Mutating a nanobody against an N-acetyltransferase domain-containing protein

The target is an N-acetyltransferase domain-containing protein from Actinomycetes.

Target sequence: MTPPVRVLDAFAAGRGADAATLIFEYMAATQAEIRGTVPASVDDLSAALREECRNPETVYHAPGVFLVAYRDDAPVGGVGLKPLPGTDAVEVKRLYARPGHRGGVGRALMEHAHRWAELGGYARLVLDVMAQRRQVVDLYRRLGYTETEAHSRYPIPMLSMERLVTSA

Starting nanobody, numbered sequentially along the chain: QVQLVESGGGLVQPRGSLRLSCAASGFSIYEAPISWYRQAPGKEREMVSTILILYESINYSDSVKGRFTISRDNAKNTVYLHMNSLKPEDTAVYYCNARRGRDSPWGQGTQVTVSS

In silico complex, binder last:
């Protein structure tokens, strides 16, 4: 039985440091998958990724959000939600569960992301995911996401997926 | 029927305090973002504060940070705006709004006047 998680708006709840740490861990894991190397610190990331790690509130604070899941007051994962200007869509970014906590944390974060988007009045959720992340792609499919295109925006195959916020 | 009713407005001296209430019926304030807005004569309506209890999310506009506090009483299904250190520029009709997807009700408004 997995302990329950509590999900908070990290920046509004004064937990921004937890969000920044989880974002860096996401980026480190991503670099390891693509290049086989782990950055030693935020300074080793590309300029754009470094800026997001240093100042994540500029991306994920109102109108966006960074949701962090807590188990026994310890951060165990997070997900960013970034409304796309001029549209009714929200981009899901940086879905991450810490090693040893992956049973159910990703699903819980996505369920809360969907609720957040519904309460915010958005119509659609969109995301990009590395095609090789099969467990995550399968999670998105189970949650009602469908592919909109396959592409190679980075040096690795990617899928764009979308979901209506309310299942009608 | 979903409804929001504001109350607590009035005339107050500068540096004074006032508490506004936004009583909700027909839905729970726990899961709906509840916002206070204000509109001064000749100006556009502007956001003052927002609360989403579900995720412990509270935001304030820069013009009221440190002076205004949003809070709630879940048992009364009511959100409050505690206004302190009031200034003449806070004079406005104050409205509450609940964002509920397609149905985002507004209250009728309550007048706050800070004498010069």
């Amino acid at each position: 039985m997995t302990p329950p998680v509590r999900v908070l708006d990290a920046f509004a709840a004064g937990r921004g440091a937890d969000a920044a740490t989880l974002i860096f861990e996401y980026m480190a894991a991503t670099q390891a998958e693509i290049r086989g190397t782990v950055p030693a610190s935020v300074d080793d990331l590309s300029a754009a990724l470094r800026e997001e790690c240093r100042n994540p509130e500029t991306v994920y604070h109102a109108p966006g959000v960074f949701l962090v899941a807590y188990r026994d007051d310890a951060p165990v994962g997070g997900v960013g939600l970034k409304p796309l200007p001029g549209t009714d869509a929200v981009e899901v970014k940086r879905l991450y569960a810490r090693p040893g906590h992956r049973g159910g944390v990703g699903r819980a974060l996505m369920e809360h992301a969907h609720r957040w988007a519904e309460l915010g009045g958005y119509a659609r959720l969109v995301l990009d995911v590395m095609a090789q992340r099969r467990q995550v792609v399968d999670l998105y499919r189970r949650l009602g996401y469908t592919e909109t295109e396959a592409h190679s925006r980075y040096p690795i195959p990617m899928l764009s997926m979308e979901r209506l916020v309310t299942s009608a | 029927q979903v409804q929001l009713v504001e109350s607590g407005g009035g005339l107050v001296q500068p540096r004074g305090s006032l508490r506004l209430s936004c009583a909700a019926s027909g839905f729970s304030i726990y899961e709906a973002p509840i916002s206070w807005y204000r509109q001064a004569p000749g100006k556009e309506r502007e956001m003052v504060s927002t609360i989403l209890i579900l995720y412990e999310s509270i935001n304030y506009s820069d013009s009221v940070k440190g002076r205004f506090t949003i809070s709630r009483d879940n048992a009364k299904n009511t959100v409050y705006l505690h206004m302190n250190s009031l200034k003449p520029e806070d004079t406005a009709v104050y409205y509450c709004n609940a964002r509920r997807g397609r149905d985002s009700p507004w209250g009728q408004g309550t007048q706050v006047t800070v004498s010069s």

All structures and outcomes here are computed predictions, and none has been tested by experiment.

The first design makes one mutation in each of the nanobody's binding loops: Glu31Ile in CDR1, Tyr55Glu in CDR2 and Arg99Ser in CDR3. The starting sequence is the reference, meaning the best design so far, and its residues have no assignable contacts because its placement on the target is uncertain. The mutant ranks lower. Its placement is uncertain too, so contacts cannot explain the result.

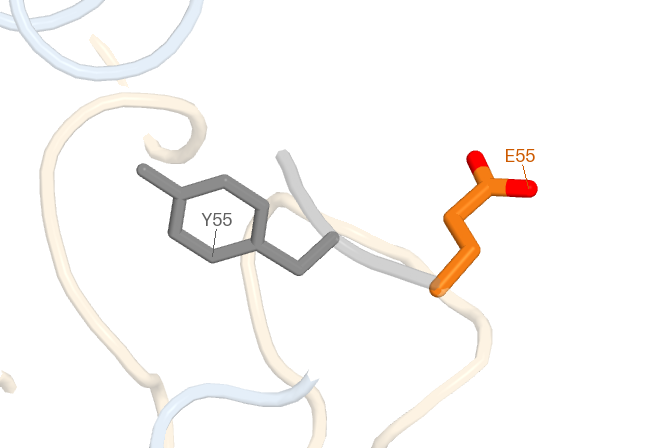
Tyr55Glu, with the old side chain in gray and the new in orange; target residues, blue in close-ups, are too distant to appear here. Only one of the repeated predictions is pictured each time, with dashes for its possible hydrogen bonds; the text goes by what most predictions agree on, which may be fewer bonds.

The second design carries Tyr30Arg, exchanging a CDR1 aromatic ring with no known partner for a flexible, positively charged side chain. It scores below the reference, and the arginine finds no dependable contact.

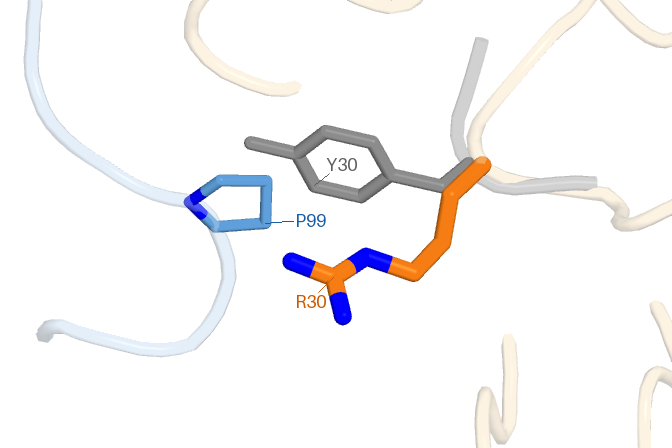
Tyr30Arg, with the old binder overlaid on the new pose near target Pro99.

In the third design, Glu31Met removes a negative charge from CDR1 while keeping a side chain of similar length. The mutation is computed to be unfavorable. Neither residue can be located reliably against the target, which leaves the cause open.

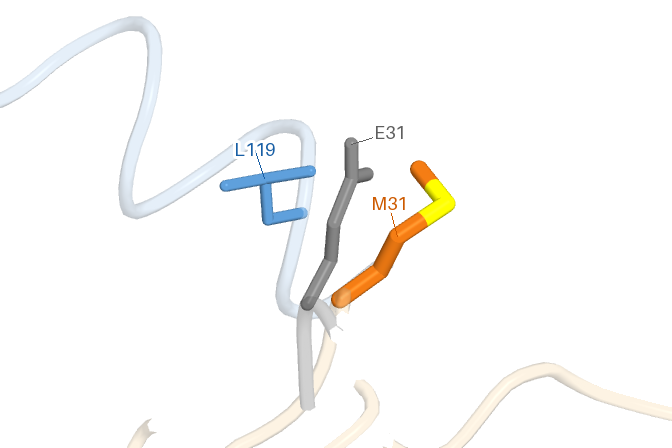
Glu31Met in overlay, with target Leu119.

The fourth design combines Pro33Met in CDR1 with Leu54Val and Ser57His in CDR2, lifting proline's backbone restraint, shortening a nonpolar side chain and replacing a hydroxyl with a ring. It ranks lower, with no well-defined interface to show which change matters.

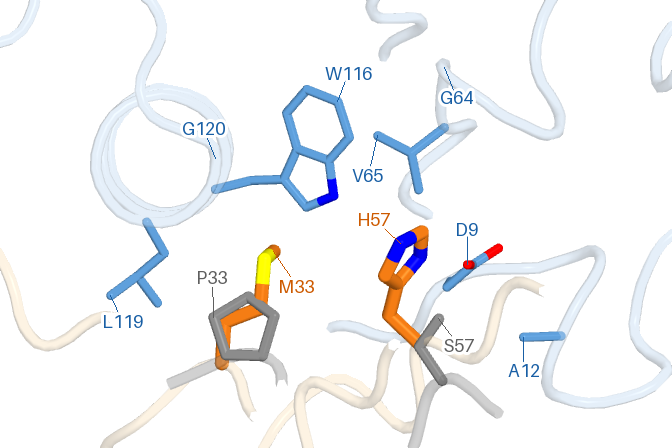
Ser57His and Pro33Met, with target residues including Asp9, Ala12, Trp116 and Leu119.

Tyr55His, the only mutation in the fifth design, gives CDR2 a smaller and more polar aromatic ring. This design scores below the reference, and where it would sit on the target remains unclear.

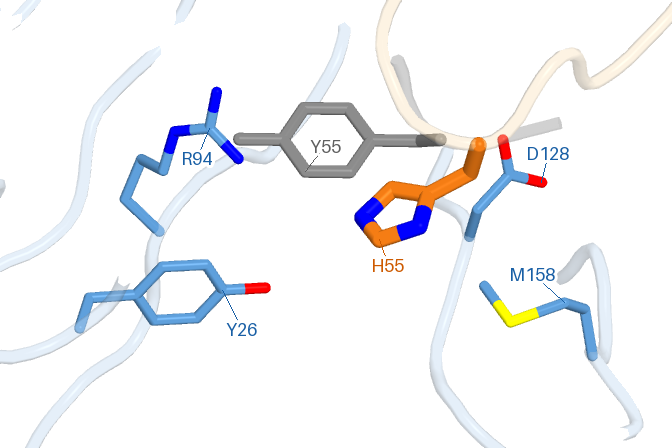
Tyr55His in overlay, with target Tyr26, Arg94, Asp128 and Met158.

The sixth design adds bulk and a negative charge to CDR2 through Ser57Phe and Asn59Asp, while Arg99Lys preserves a positive charge in CDR3. The combination is computed to be unfavorable and yields no trustworthy contacts.

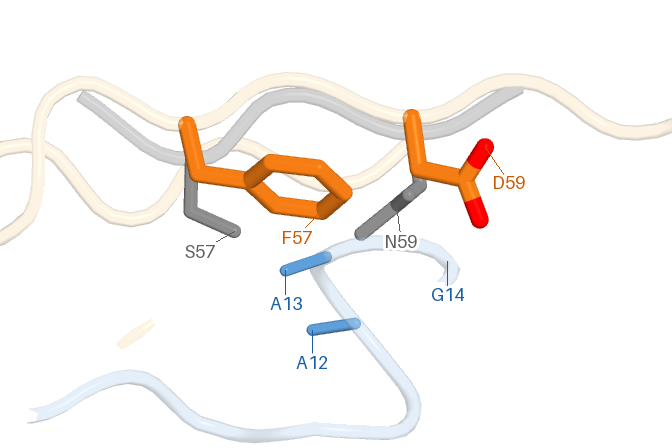
Ser57Phe and Asn59Asp in overlay, with target Ala12, Ala13 and Gly14.

In the seventh design, Gly101Ala adds a methyl group to CDR3. It ranks lower. Glycine allows backbone angles that alanine disfavors, but without a settled complex, restriction of the loop is only a possible explanation.

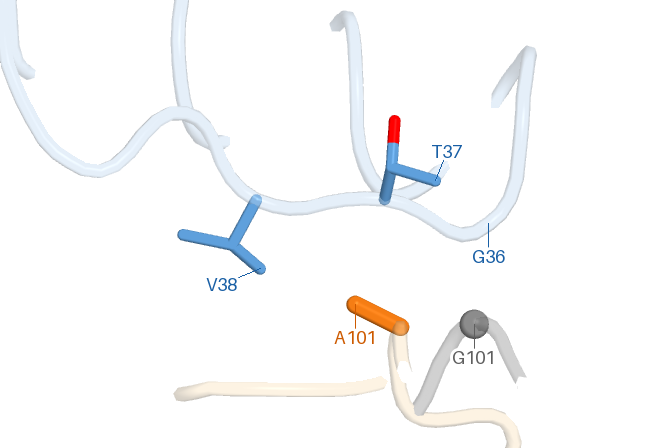
Gly101Ala in overlay, with target Gly36, Thr37 and Val38.

The eighth design shortens a CDR1 acid with Glu31Asp, makes CDR2 more polar with Ile58Thr, and trades a CDR3 charge for a ring with Asp103Tyr. Together they score below the reference, again without a clear binding site.

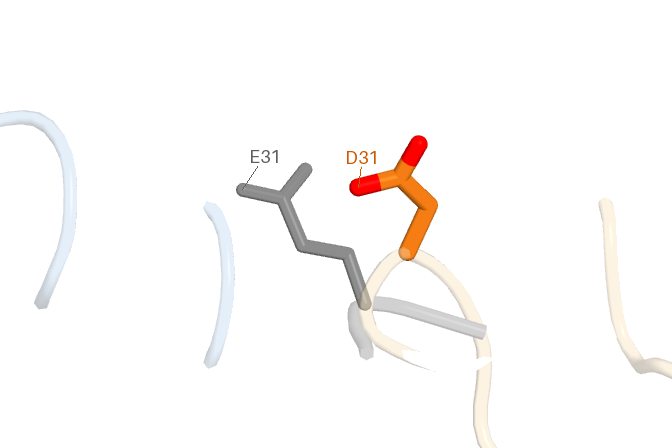
Glu31Asp in overlay, with no target residue near enough to draw.

Arg99Thr, in the ninth design, replaces a long cationic side chain in CDR3 with a short, neutral, branched one. The change is computed to be unfavorable, and the modelled complex is too uncertain to say why.

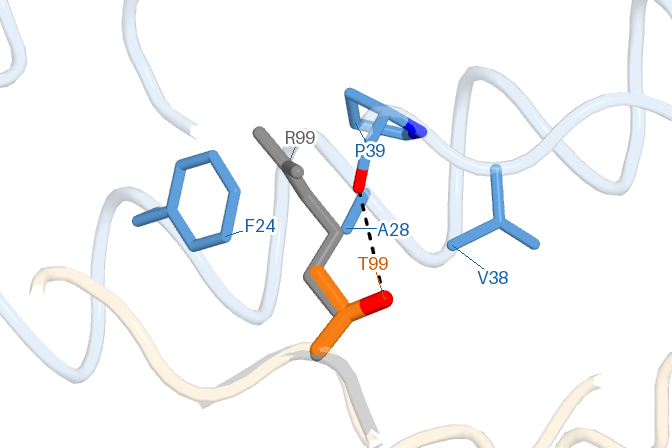
Arg99Thr in overlay, with target Phe24, Ala28, Val38 and Pro39.

The tenth design places threonines in CDR1 and CDR2, through Pro33Thr and Ser57Thr, and an aromatic ring in CDR3, through Arg99Phe. It ranks lower and has no reliable orientation on the target. The starting sequence remains the reference.

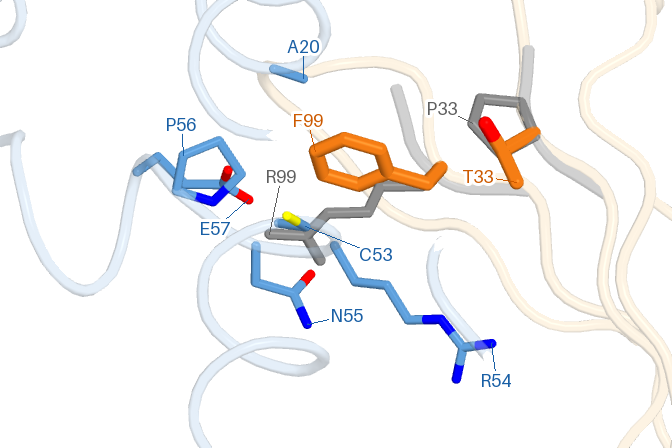
Arg99Phe and Pro33Thr in overlay, with target Ala20 and Cys53 through Glu57.

The eleventh design combines Glu31Tyr and Pro33Arg in CDR1 with Glu56Asp in CDR2; none of the old residues has an established partner. It scores far above the reference and takes its place, so all three mutations are carried forward.

The nanobody now has a defined site in the model. Its Tyr31 forms a hydrogen bond involving the backbone with target Arg115, and its Arg33 rests against Leu119 and Gly120 on the same target helix. Nanobody Asp56 meets a target strand, forming a salt bridge with Arg6 and lying against Leu8. The nonpolar stem of arginine plausibly suits the helix surface, while the short aspartate may hold its charge near Arg6 with less freedom than glutamate. Because the mutations arrive together, none can be given the credit alone.

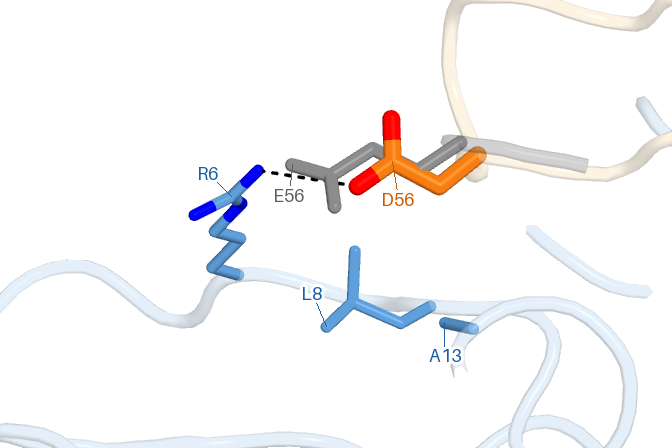
Glu56Asp, with target Arg6, Leu8 and Ala13.

The twelfth design makes the mutation Arg33Phe in CDR1, where the arginine lies against target Leu119 and Gly120. It ranks higher and becomes the reference.

Phe33 keeps those neighbors and also reaches target Trp116. An uncharged aromatic ring probably matches this nonpolar patch better than arginine does, and the absence of a side chain on Gly120 may let it approach closely. Other contacts shift as well. Nanobody Tyr55 now touches target Leu67, and nanobody Gly101 gains a backbone-to-backbone hydrogen bond with target Leu119, while nanobody Arg99 loses contact with target Leu119 and Gly121. Some of the benefit may therefore come from resettling of the loops.

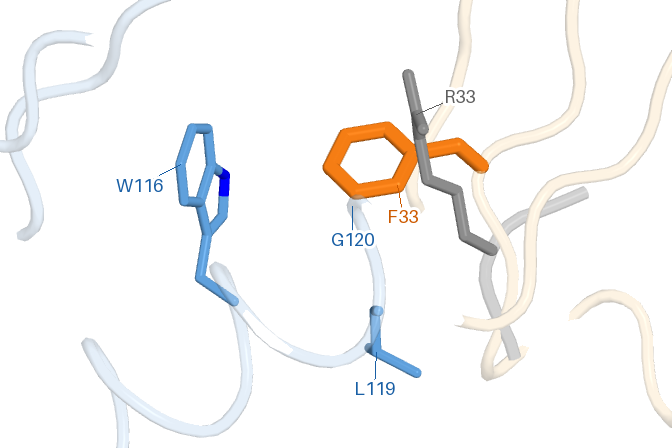
Arg33Phe, with target Trp116, Leu119 and Gly120.

The thirteenth design carries Tyr55Asn in CDR2. In the reference, the tyrosine sits among target Val7, Leu8, Leu67, His112 and Trp116. It hydrogen bonds to both the side chain and backbone of His112, and its own backbone pairs with that of target Asp9. The mutant scores far below the reference and can no longer be placed with confidence. Asparagine can form hydrogen bonds, but it probably lacks the reach and broad ring surface needed to bridge the target's strands and helix.

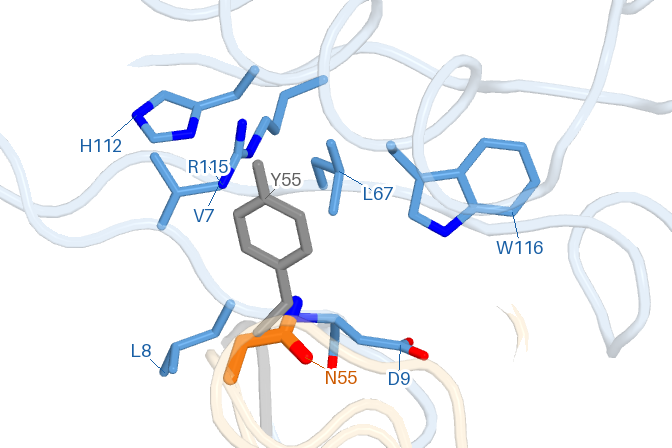
Tyr55Asn in overlay, with target residues including Val7, Leu8, Leu67, His112 and Trp116.

The fourteenth design changes CDR2 through Leu52Ile, Tyr55Glu and Ser57Thr. Leu52 only grazes target Trp116 and Leu119, Tyr55 occupies the site just described, and Ser57 lies against target Asp9 and hydrogen bonds to it. This set is computed to be strongly unfavorable, and the defined binding arrangement disappears. A negative charge in the tyrosine's largely nonpolar surroundings is a likely cause, although the altered branching at positions 52 and 57 could also contribute.

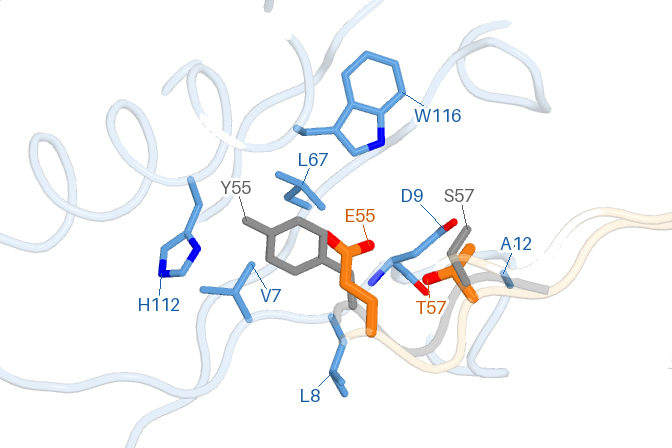
Tyr55Glu and Ser57Thr in overlay, with target residues including Leu8, Asp9, Leu67, His112 and Trp116.

The fifteenth design combines Leu54Phe, Asp56Glu and Asn59Ala, all in CDR2. Leu54 makes glancing contact with target Val7, Arg115 and Leu119; Asp56 pairs with target Arg6 and touches Leu8; and Asn59 rests on target Ala62. The design ranks far lower than the reference.

Phe54 now meets target His112, but Glu56 has no salt bridge to Arg6, although it still touches Leu8. Ala59 scarcely reaches target Ala62, and nanobody Tyr55 loses its contact with Leu8. The missing salt bridge suggests that length matters as well as charge at position 56. Alternatively, the larger ring at 54 may displace the loop; this design cannot separate the effects.

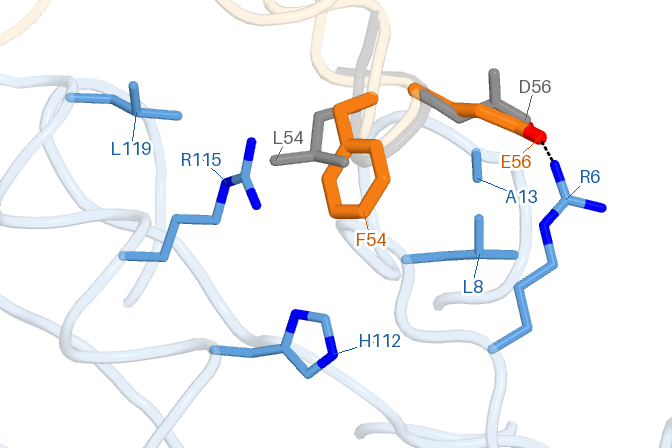
Asp56Glu and Leu54Phe, with target residues including Arg6, Leu8, His112 and Arg115.

In the sixteenth design, Ser57Gln lengthens the CDR2 residue that touches and hydrogen bonds to target Asp9. It scores far below the reference, and no reliable placement remains. Both side chains are polar, so size is the likelier difficulty: serine can bond at close range, where glutamine may not fit without pushing the loop away.

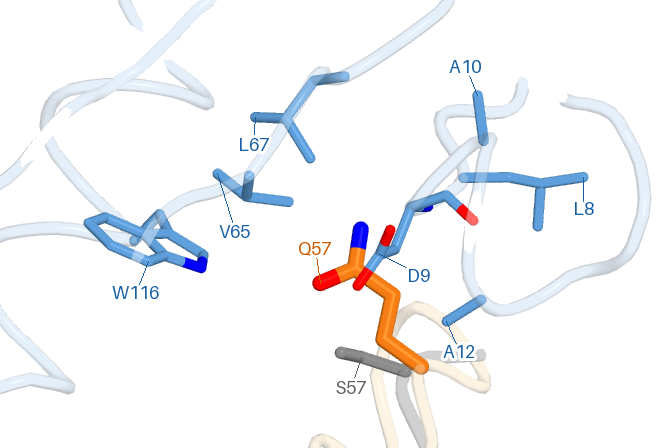
Ser57Gln in overlay, with target residues including Leu8, Asp9, Ala12 and Trp116.

The best design overall is the twelfth, which differs from the start by Glu31Tyr, Pro33Phe and Glu56Asp. It ranks far higher than the starting nanobody, and its interface is predicted with confidence.

Final sequence: QVQLVESGGGLVQPRGSLRLSCAASGFSIYYAFISWYRQAPGKEREMVSTILILYDSINYSDSVKGRFTISRDNAKNTVYLHMNSLKPEDTAVYYCNARRGRDSPWGQGTQVTVSS

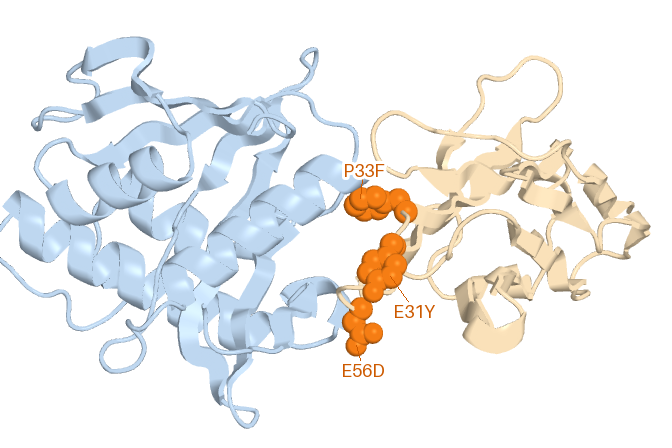
The final complex, with the target in pale blue, the nanobody in pale orange and the side chains that differ from the start as orange spheres.

The predictions favor a binder that covers both the target helix from His112 to Gly120 and the strand from Arg6 to Asp9. Aromatic side chains suit the nonpolar surface: phenylalanine at nanobody position 33, against target Trp116, Leu119 and Gly120, and tyrosine at 55, packing between strands and helix and hydrogen bonding to His112. Along the strand, short polar side chains are favored, with aspartate at 56 for target Arg6 and serine at 57 for target Asp9. Nanobody Asn59 and Arg99 add contacts with target Ala62 and Gly120, respectively, and the backbone of Gly101 bonds to those of target Glu118 and Leu119, though the individual worth of these contacts is untested.

The clearest changes to avoid are replacing the Tyr55 ring with a small polar group and lengthening Ser57. A negative charge at 55 and a longer acid at 56 also appear unfavorable for predicted binding, but that evidence comes only from combined mutations.